The binder covers a mostly helical surface of an antibiotic biosynthesis monooxygenase from Ktedonobacteria, where glycines and small nonpolar residues lie among charged and polar side chains.

Target sequence: MATHVLIFGRLHRLEDKAAFEAAFEQVSCTVVNNVEGILRDELIQDSSDPYAYIMLSEWQDKDAWATWQQAPIHEAQVGGMQKYWKGQGVKIFTTAFCVEPGTNKEQYRTI

Starting binder: NNFEWLKGLNDEEKLKEIFKIINALIDAILDIVEKHPGDKEIIKKADKILDILQELNYAGMLIYVELKRQQ

Computed backbone of the complex, before any changes:
């Protein structure tokens, strides 16, 4: 089951929104194309708090994420965002259950 | 010696330490700015330093990617 990692943080200044999002795209494109086991990387903004963002990543498993967390490229990704944004916490989840459009009762999964 | 801790590291380990140093410098500049929030000249000069550090960080990231690709 995939591992989902949410990294919470806040912009230092609202005027940096565009530059921050561009920096994430640049750094994330490098990560997703060069790091084994990452499936998806997203930057999402709180609809009610324009300072608040989550870096939401999806990994094939927890070991892939842990390997990246210890790698030099992780430190580089932190440094690429730090000018604009301060990280405030991390939460790690494993997919418990997934339903997609087109799923119906005849495709019910027991777990 | 000033840099003895670097001499025994392999290439990837050196890059990791370099990124940590860059991150620490960025934090230090941001702390200076935070303590002088109305000083437009400090903020302007700090932005220049932060731009340079960000470019160094990304250049280092590209070196790391190339090292991994050659393995």
């Amino acid at each position: 089951m995939a591992t989902h990692v949410l990294i919470f943080g806040r912009l230092h200044r609202l005027e940096d929104k565009a530059a921050f999002e561009a920096a994430f795209e640049q750094v994330s494109c490098t990560v997703v194309n060069n790091v084994e086991g990452i499936l998806r990387d997203e930057l999402i903004q709180d609809s009610s708090d324009p300072y608040a963002y989550i870096m939401l990543s999806e990994w094939q498993d927890k070991d892939a994420w842990a390997t990246w967390q210890q790698a030099p490229i992780h430190e580089a990704q932190v440094g690429g965002m730090q000018k604009y944004w301060k990280g405030q916490g991390v939460k790690i989840f494993t997919t418990a259950f997934c339903v997609e459009p087109g799923t119906n009762k005849e495709q019910y999964r027991t777990i | 010696n000033n840099f003895e801790w670097l001499k025994g590291l392999n290439d990837e380990e050196k890059l990791k330490e370099i990124f940590k140093i860059i991150n620490a410098l960025i934090d230090a500049i941001l702390d200076i700015v935070e303590k002088h929030p109305g000083d437009k000249e400090i903020i302007k000069k700090a932005d220049k330093i932060l731009d340079i550090l960000q470019e160094l960080n990304y250049a280092g990231m590209l070196i790391y990617v190339e090292l991994k690709r050659q393995q």

The binder's first helix runs along target residues P72 to Q82, while its second reaches from target K83 and Y84 across to T30 and N34. The structures here are modelled, so read every effect on binding as a prediction. Each trial mutates the parent, the best design so far.

## Trial 1

F19M, D47F and Q54E are made together. Binder F19 rests on target P72, E75 and A76, D47 grazes target R13 and K83, and Q54 hydrogen-bonds to target Y84 and the G80 backbone. The variant underperforms in silico. It has no reliable placement, so contacts cannot explain why.

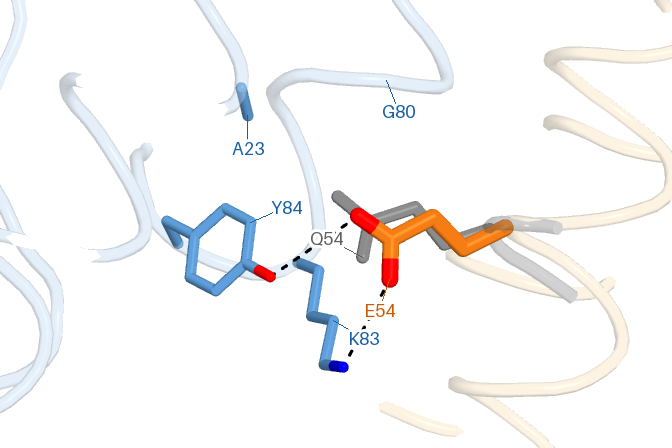
Q54E beside target G80, K83 and Y84, with the old side chain gray, the new one orange and target residues blue. Only one of the repeated predictions is pictured each time, with dashes for its possible hydrogen bonds; a bond that most other predictions lack is treated as absent in the text.

## Trial 2

K16H replaces a first-helix lysine bonded to the backbone of target Q70, and Q54L replaces the second-helix glutamine bonded to target G80 and Y84. The modelled interface improves, and this becomes the parent. H16 keeps contact with target P72 and E75, while L54 lies against target G80, K83 and Y84. The lost hydrogen bonds appear dispensable, perhaps because nonpolar packing compensates.

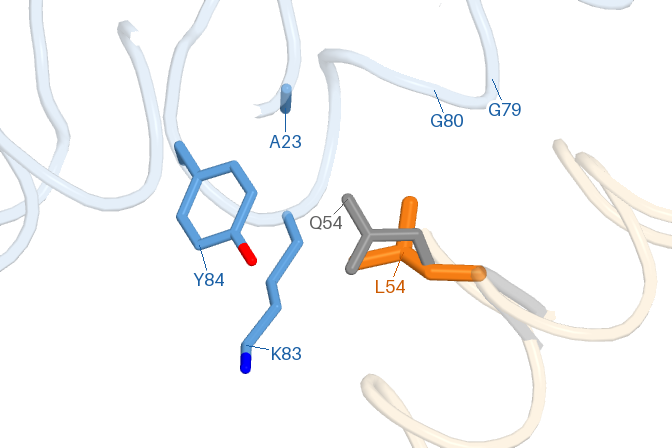
Q54L among target G80, K83 and Y84.

## Trial 3

F19R, L30F and D47N alter the ring over target P72 and A76, a leucine near target H12, and an aspartate now paired with target K83. The variant scores far below the parent and cannot be placed with confidence. Putting a charge on a largely nonpolar patch is one plausible cause.

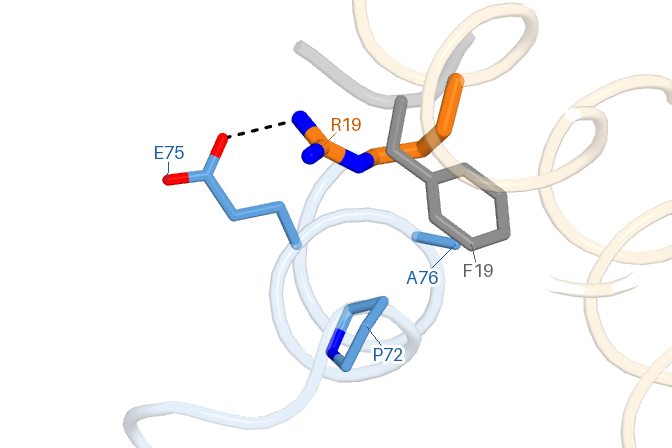
F19R beside target P72, E75 and A76.

## Trial 4

In the second helix, L54P changes the leucine on target G80, K83 and Y84, and V65I the valine on target N34. The result is inferior by the score. I65 adds target I73, but P54 keeps only K83, and binder N57 loses its bond to the target's A76 backbone. Proline, lacking an amide hydrogen, probably disturbs the helix.

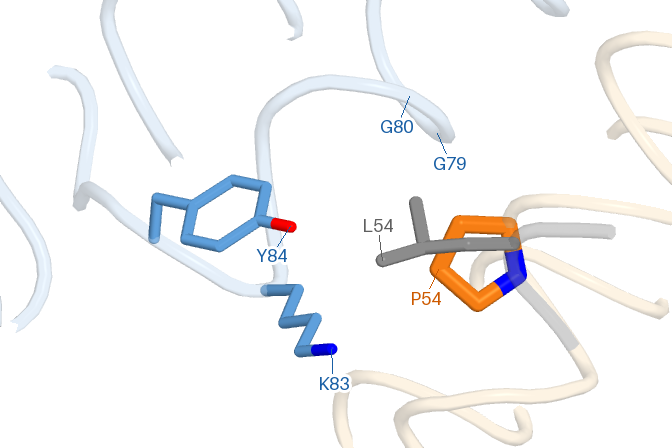
L54P with target G80, K83 and Y84.

## Trial 5

H16Y and K20F modify neighbouring turns of the first helix, both touching target E75. The modelled interface deteriorates. Y16 packs much as histidine does, but F20 hardly reaches E75, and binder D27 loses its bond to target Q82. A flexible, positive lysine may suit this acidic spot better than a ring.

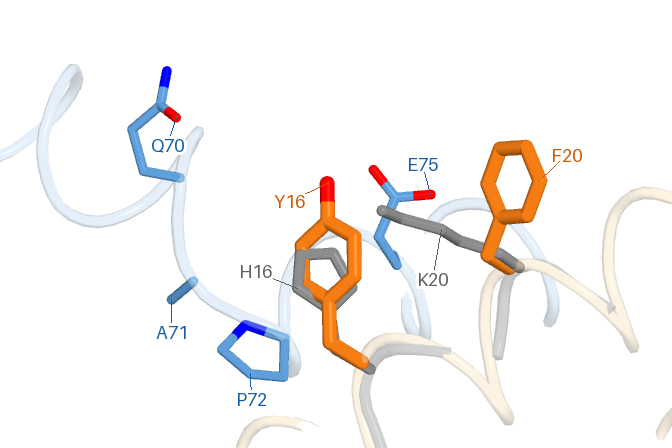
H16Y and K20F near target P72 and E75.

## Trial 6

I43V shortens a residue that brushes target R13, and D51K reverses a charge paired with target K83. This variant scores below the parent. V43 has no stable partner and K51 scarcely meets K83, suggesting a cost for replacing a salt bridge with like charges.

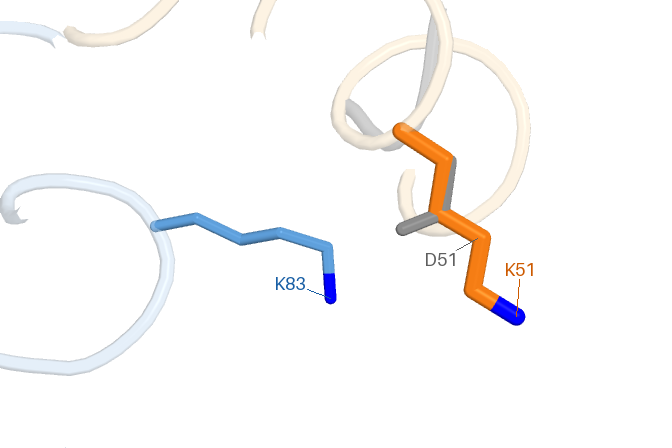
D51K next to target K83.

## Trial 7

D47W and L54W put tryptophans in place of an aspartate paired with target K83 and the leucine on target G80, K83 and Y84. The pair outperforms the parent in silico and is carried forward. W47 lies against target R13 and K83. W54 contacts target A23, G80 and K83 and bonds to the G80 backbone, while binder Y58 gains target V27. Broad rings plausibly cover the long basic side chains and fill the space over glycine.

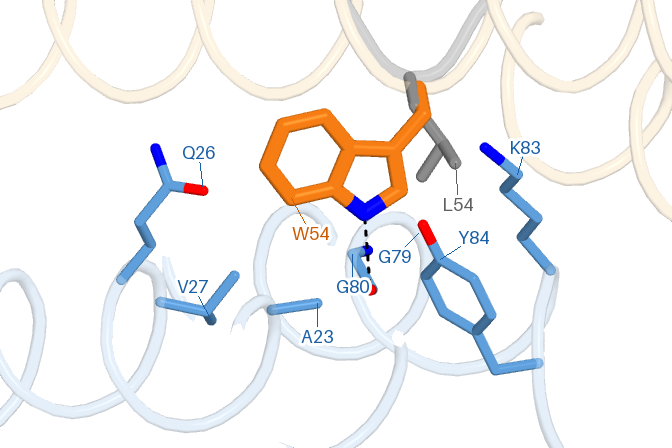
L54W among target A23, V27, G80 and K83.

## Trial 8

L50I reshapes a leucine on target K83, and Y64Q removes a ring lying on target P72 and I73. The variant is far inferior by the score, with no dependable binding geometry. Lost aromatic packing or isoleucine's branching near the backbone could be responsible.

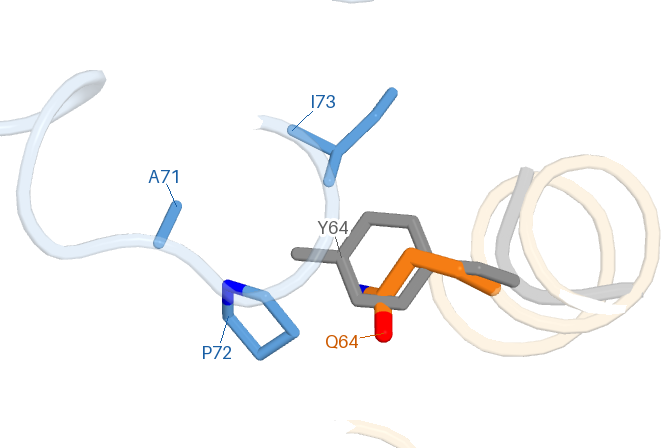
Y64Q beside target A71, P72 and I73.

## Trial 9

H16Y and K20F, at the positions touching target E75, return alongside W54E, which replaces the ring on target A23, G80 and K83. The combination underperforms in silico. E54 forms a salt bridge with target K83 and a hydrogen bond to Y84 but loses A23, and F20 makes no lasting contact. The first two mutations are already unfavorable together, so glutamate's share is uncertain.

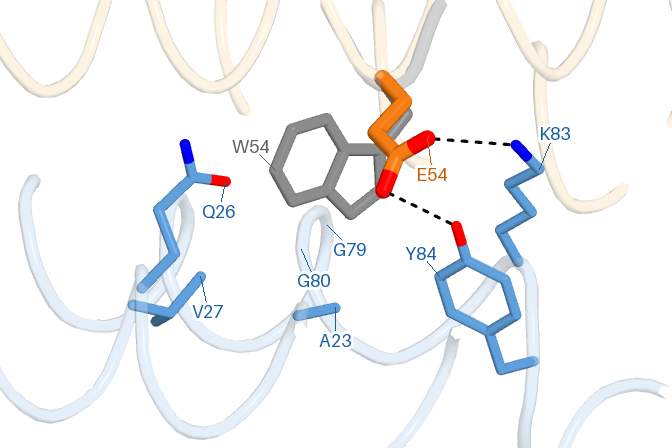
W54E with target A23, G80, K83 and Y84.

## Trial 10

H16Y changes the histidine on target P72 and E75, while W47D and W54Q return both tryptophans flanking target K83 to their starting identities. The modelled interface deteriorates sharply. D47 pairs with target R13, and Q54 bonds again to target G80 and Y84. These polar links apparently cannot replace the rings' packing.

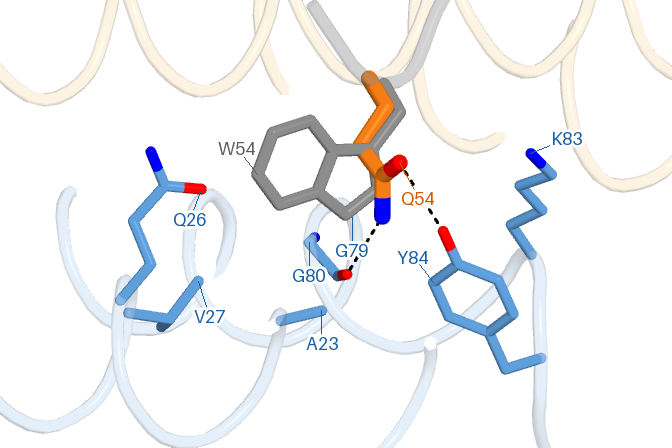
W54Q with target A23, G80, K83 and Y84.

## Trial 11

W47D and W54S remove the same two rings from around target K83, leaving binder H16 intact. The variant scores far below the parent. D47 again pairs with target R13, but S54 only skims K83, and binder Y58 loses target V27. This strengthens the case for bulk here, without separating the two positions.

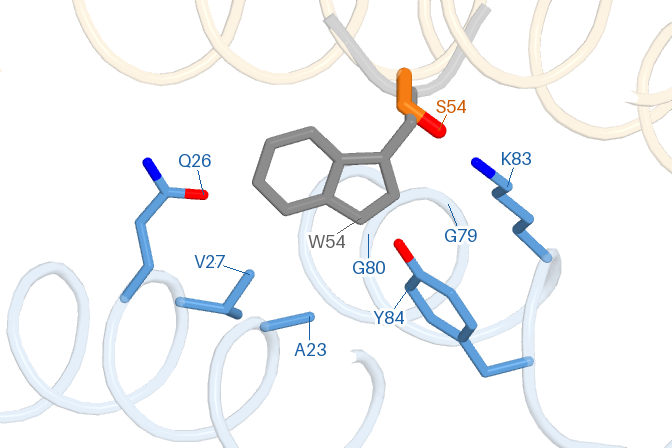
W54S near target A23, V27, G80 and K83.

## Trial 12

K20N and I26K alter first-helix residues touching target E75 and the G79 and Q82 pair, respectively. M61L replaces a methionine nestled among target V27, T30, I73 and A76. In silico, the variant underperforms badly. K26 bonds to the target's G79 backbone, but binder N23 loses bonds to G79 and E75, N20 barely reaches E75, and L61 misses target V27. Disrupted hydrogen bonding and leucine's shorter reach may both contribute.

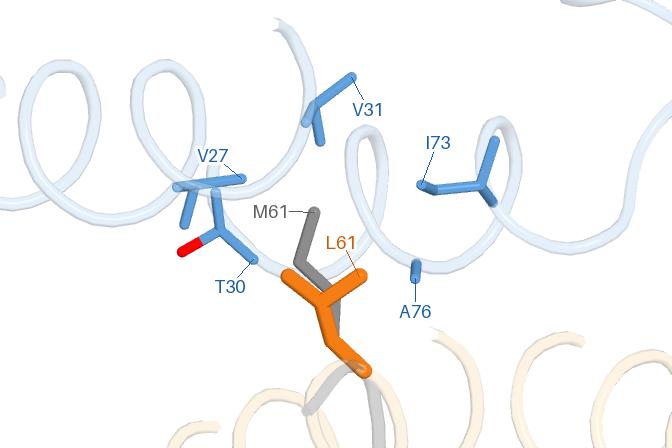
M61L among target V27, T30, I73 and A76.

## Trial 13

L50E and D51F change two partners of target K83, one packed against it and one salt-bridged. By the score, the result is markedly inferior. E50 pairs with target R13 and K83, yet F51 makes little contact and binder W47 comes off K83. That lysine seems to favor nonpolar cover, with the acid supplied from binder position 51.

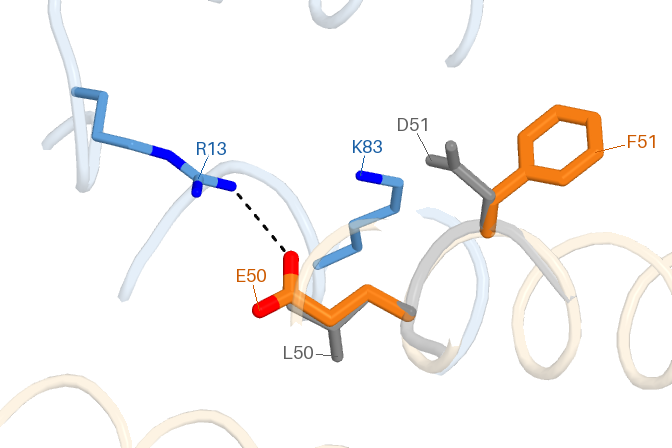
L50E and D51F beside target R13 and K83.

## Trial 14

M61F replaces the methionine between target V27 and I73, and V65R the valine on target N34. The variant falls far below the parent in score, and its position on the target is uncertain. A rigid ring may not fit where methionine bends, although the arginine could also be responsible.

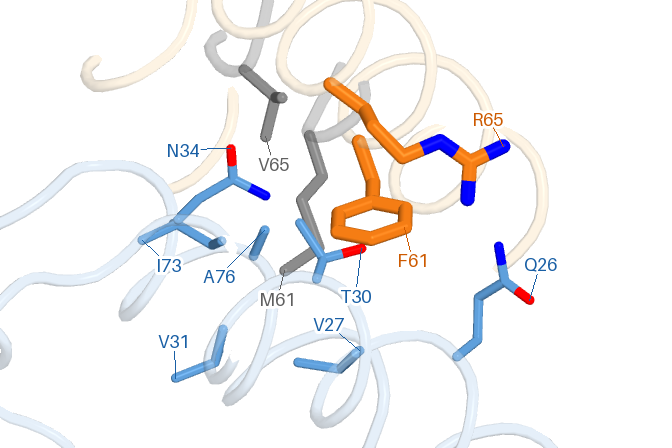
M61F and V65R near target V27, T30, N34 and I73.

## Trial 15

N23R, D27E and L30H follow one face of the first helix. Binder N23 hydrogen-bonds to target E75, G79 and Q82, D27 grazes target Q82, and L30 touches target H12. The variant is superior by the score and becomes the parent. R23 forms a salt bridge with target E75, E27 bonds to target Q82, and H30 bonds to target H12 and the backbone of Q82 and K83. Binder W54 loses its hydrogen bond to target G80. Greater reach and complementary polar groups probably suit this edge, though no single mutation can be credited.

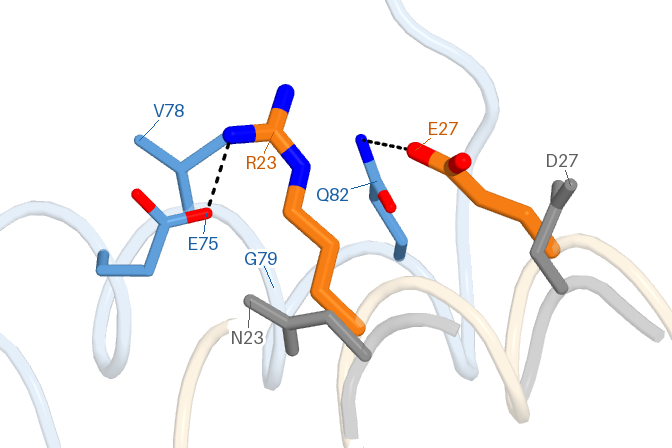
N23R and D27E along target E75, G79 and Q82.

## Trial 16

F19Y adds a hydroxyl to the ring on target P72, E75 and A76, D51E lengthens the acid paired with target K83, and V65A trims the contact with target N34. The variant greatly underperforms in silico and yields no trustworthy placement. A tight fit around binder F19 is one possible explanation.

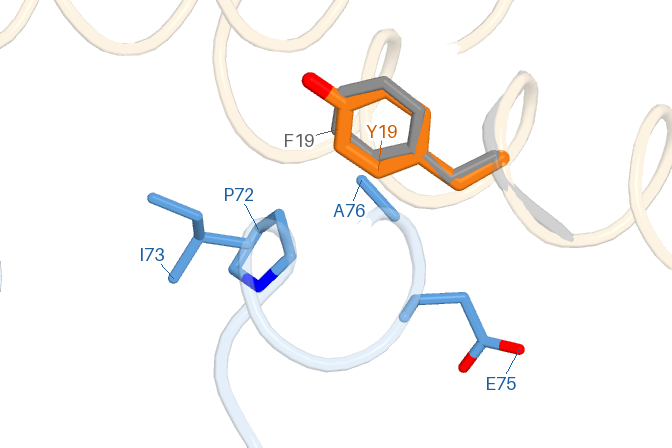
F19Y, with the variant laid onto the parent's pose, near target P72, E75 and A76.

## Trial 17

Y64H changes the ring on target P72 and I73, and V65I enlarges the valine on target N34. The modelled interface deteriorates. H64 retains only P72, while I65 adds target T30 and I73. The extra packing apparently fails to make up for the smaller, more polar ring.

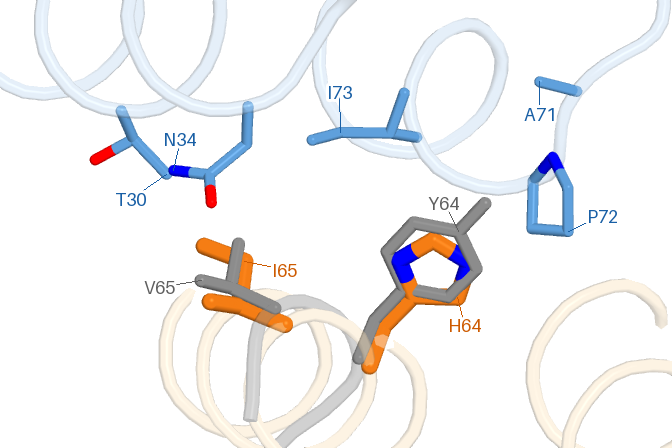
Y64H and V65I beside target T30, N34, P72 and I73.

## What the target favors

The best design comes from trial 15 and scores far above the start, carrying K16H, N23R, D27E, L30H, D47W and Q54W.

Final binder: NNFEWLKGLNDEEKLHEIFKIIRALIEAIHDIVEKHPGDKEIIKKAWKILDILWELNYAGMLIYVELKRQQ

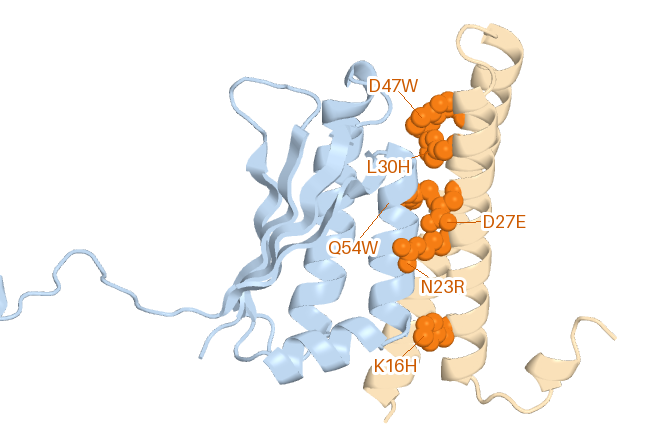
The final complex, with the target pale blue, the binder pale orange and side chains that differ from the start as orange spheres.

The predictions favor broad nonpolar packing with a polar edge. Binder F19 and Y64 supply rings around target P72, flexible M61 reaches target V27, I73 and A76, and W47, L50 and W54 surround target K83, with D51 providing the countercharge. Along the edge, binder K20 and R23 offer positive groups near target E75, while E27 and H30 hydrogen-bond around target Q82. Binder N57 and Y58 bond to target A76 and T30 but remain untested.

The predictions disfavor proline at binder position 54, small polar replacements for the two tryptophans, loss of the acid at 51, and the substitutions tried at 19, 20, 50, 61, 64 and 65. Because the mutations come in groups, these preferences are inferences. Together they suggest that a new salt bridge is a poor trade when it costs nonpolar packing.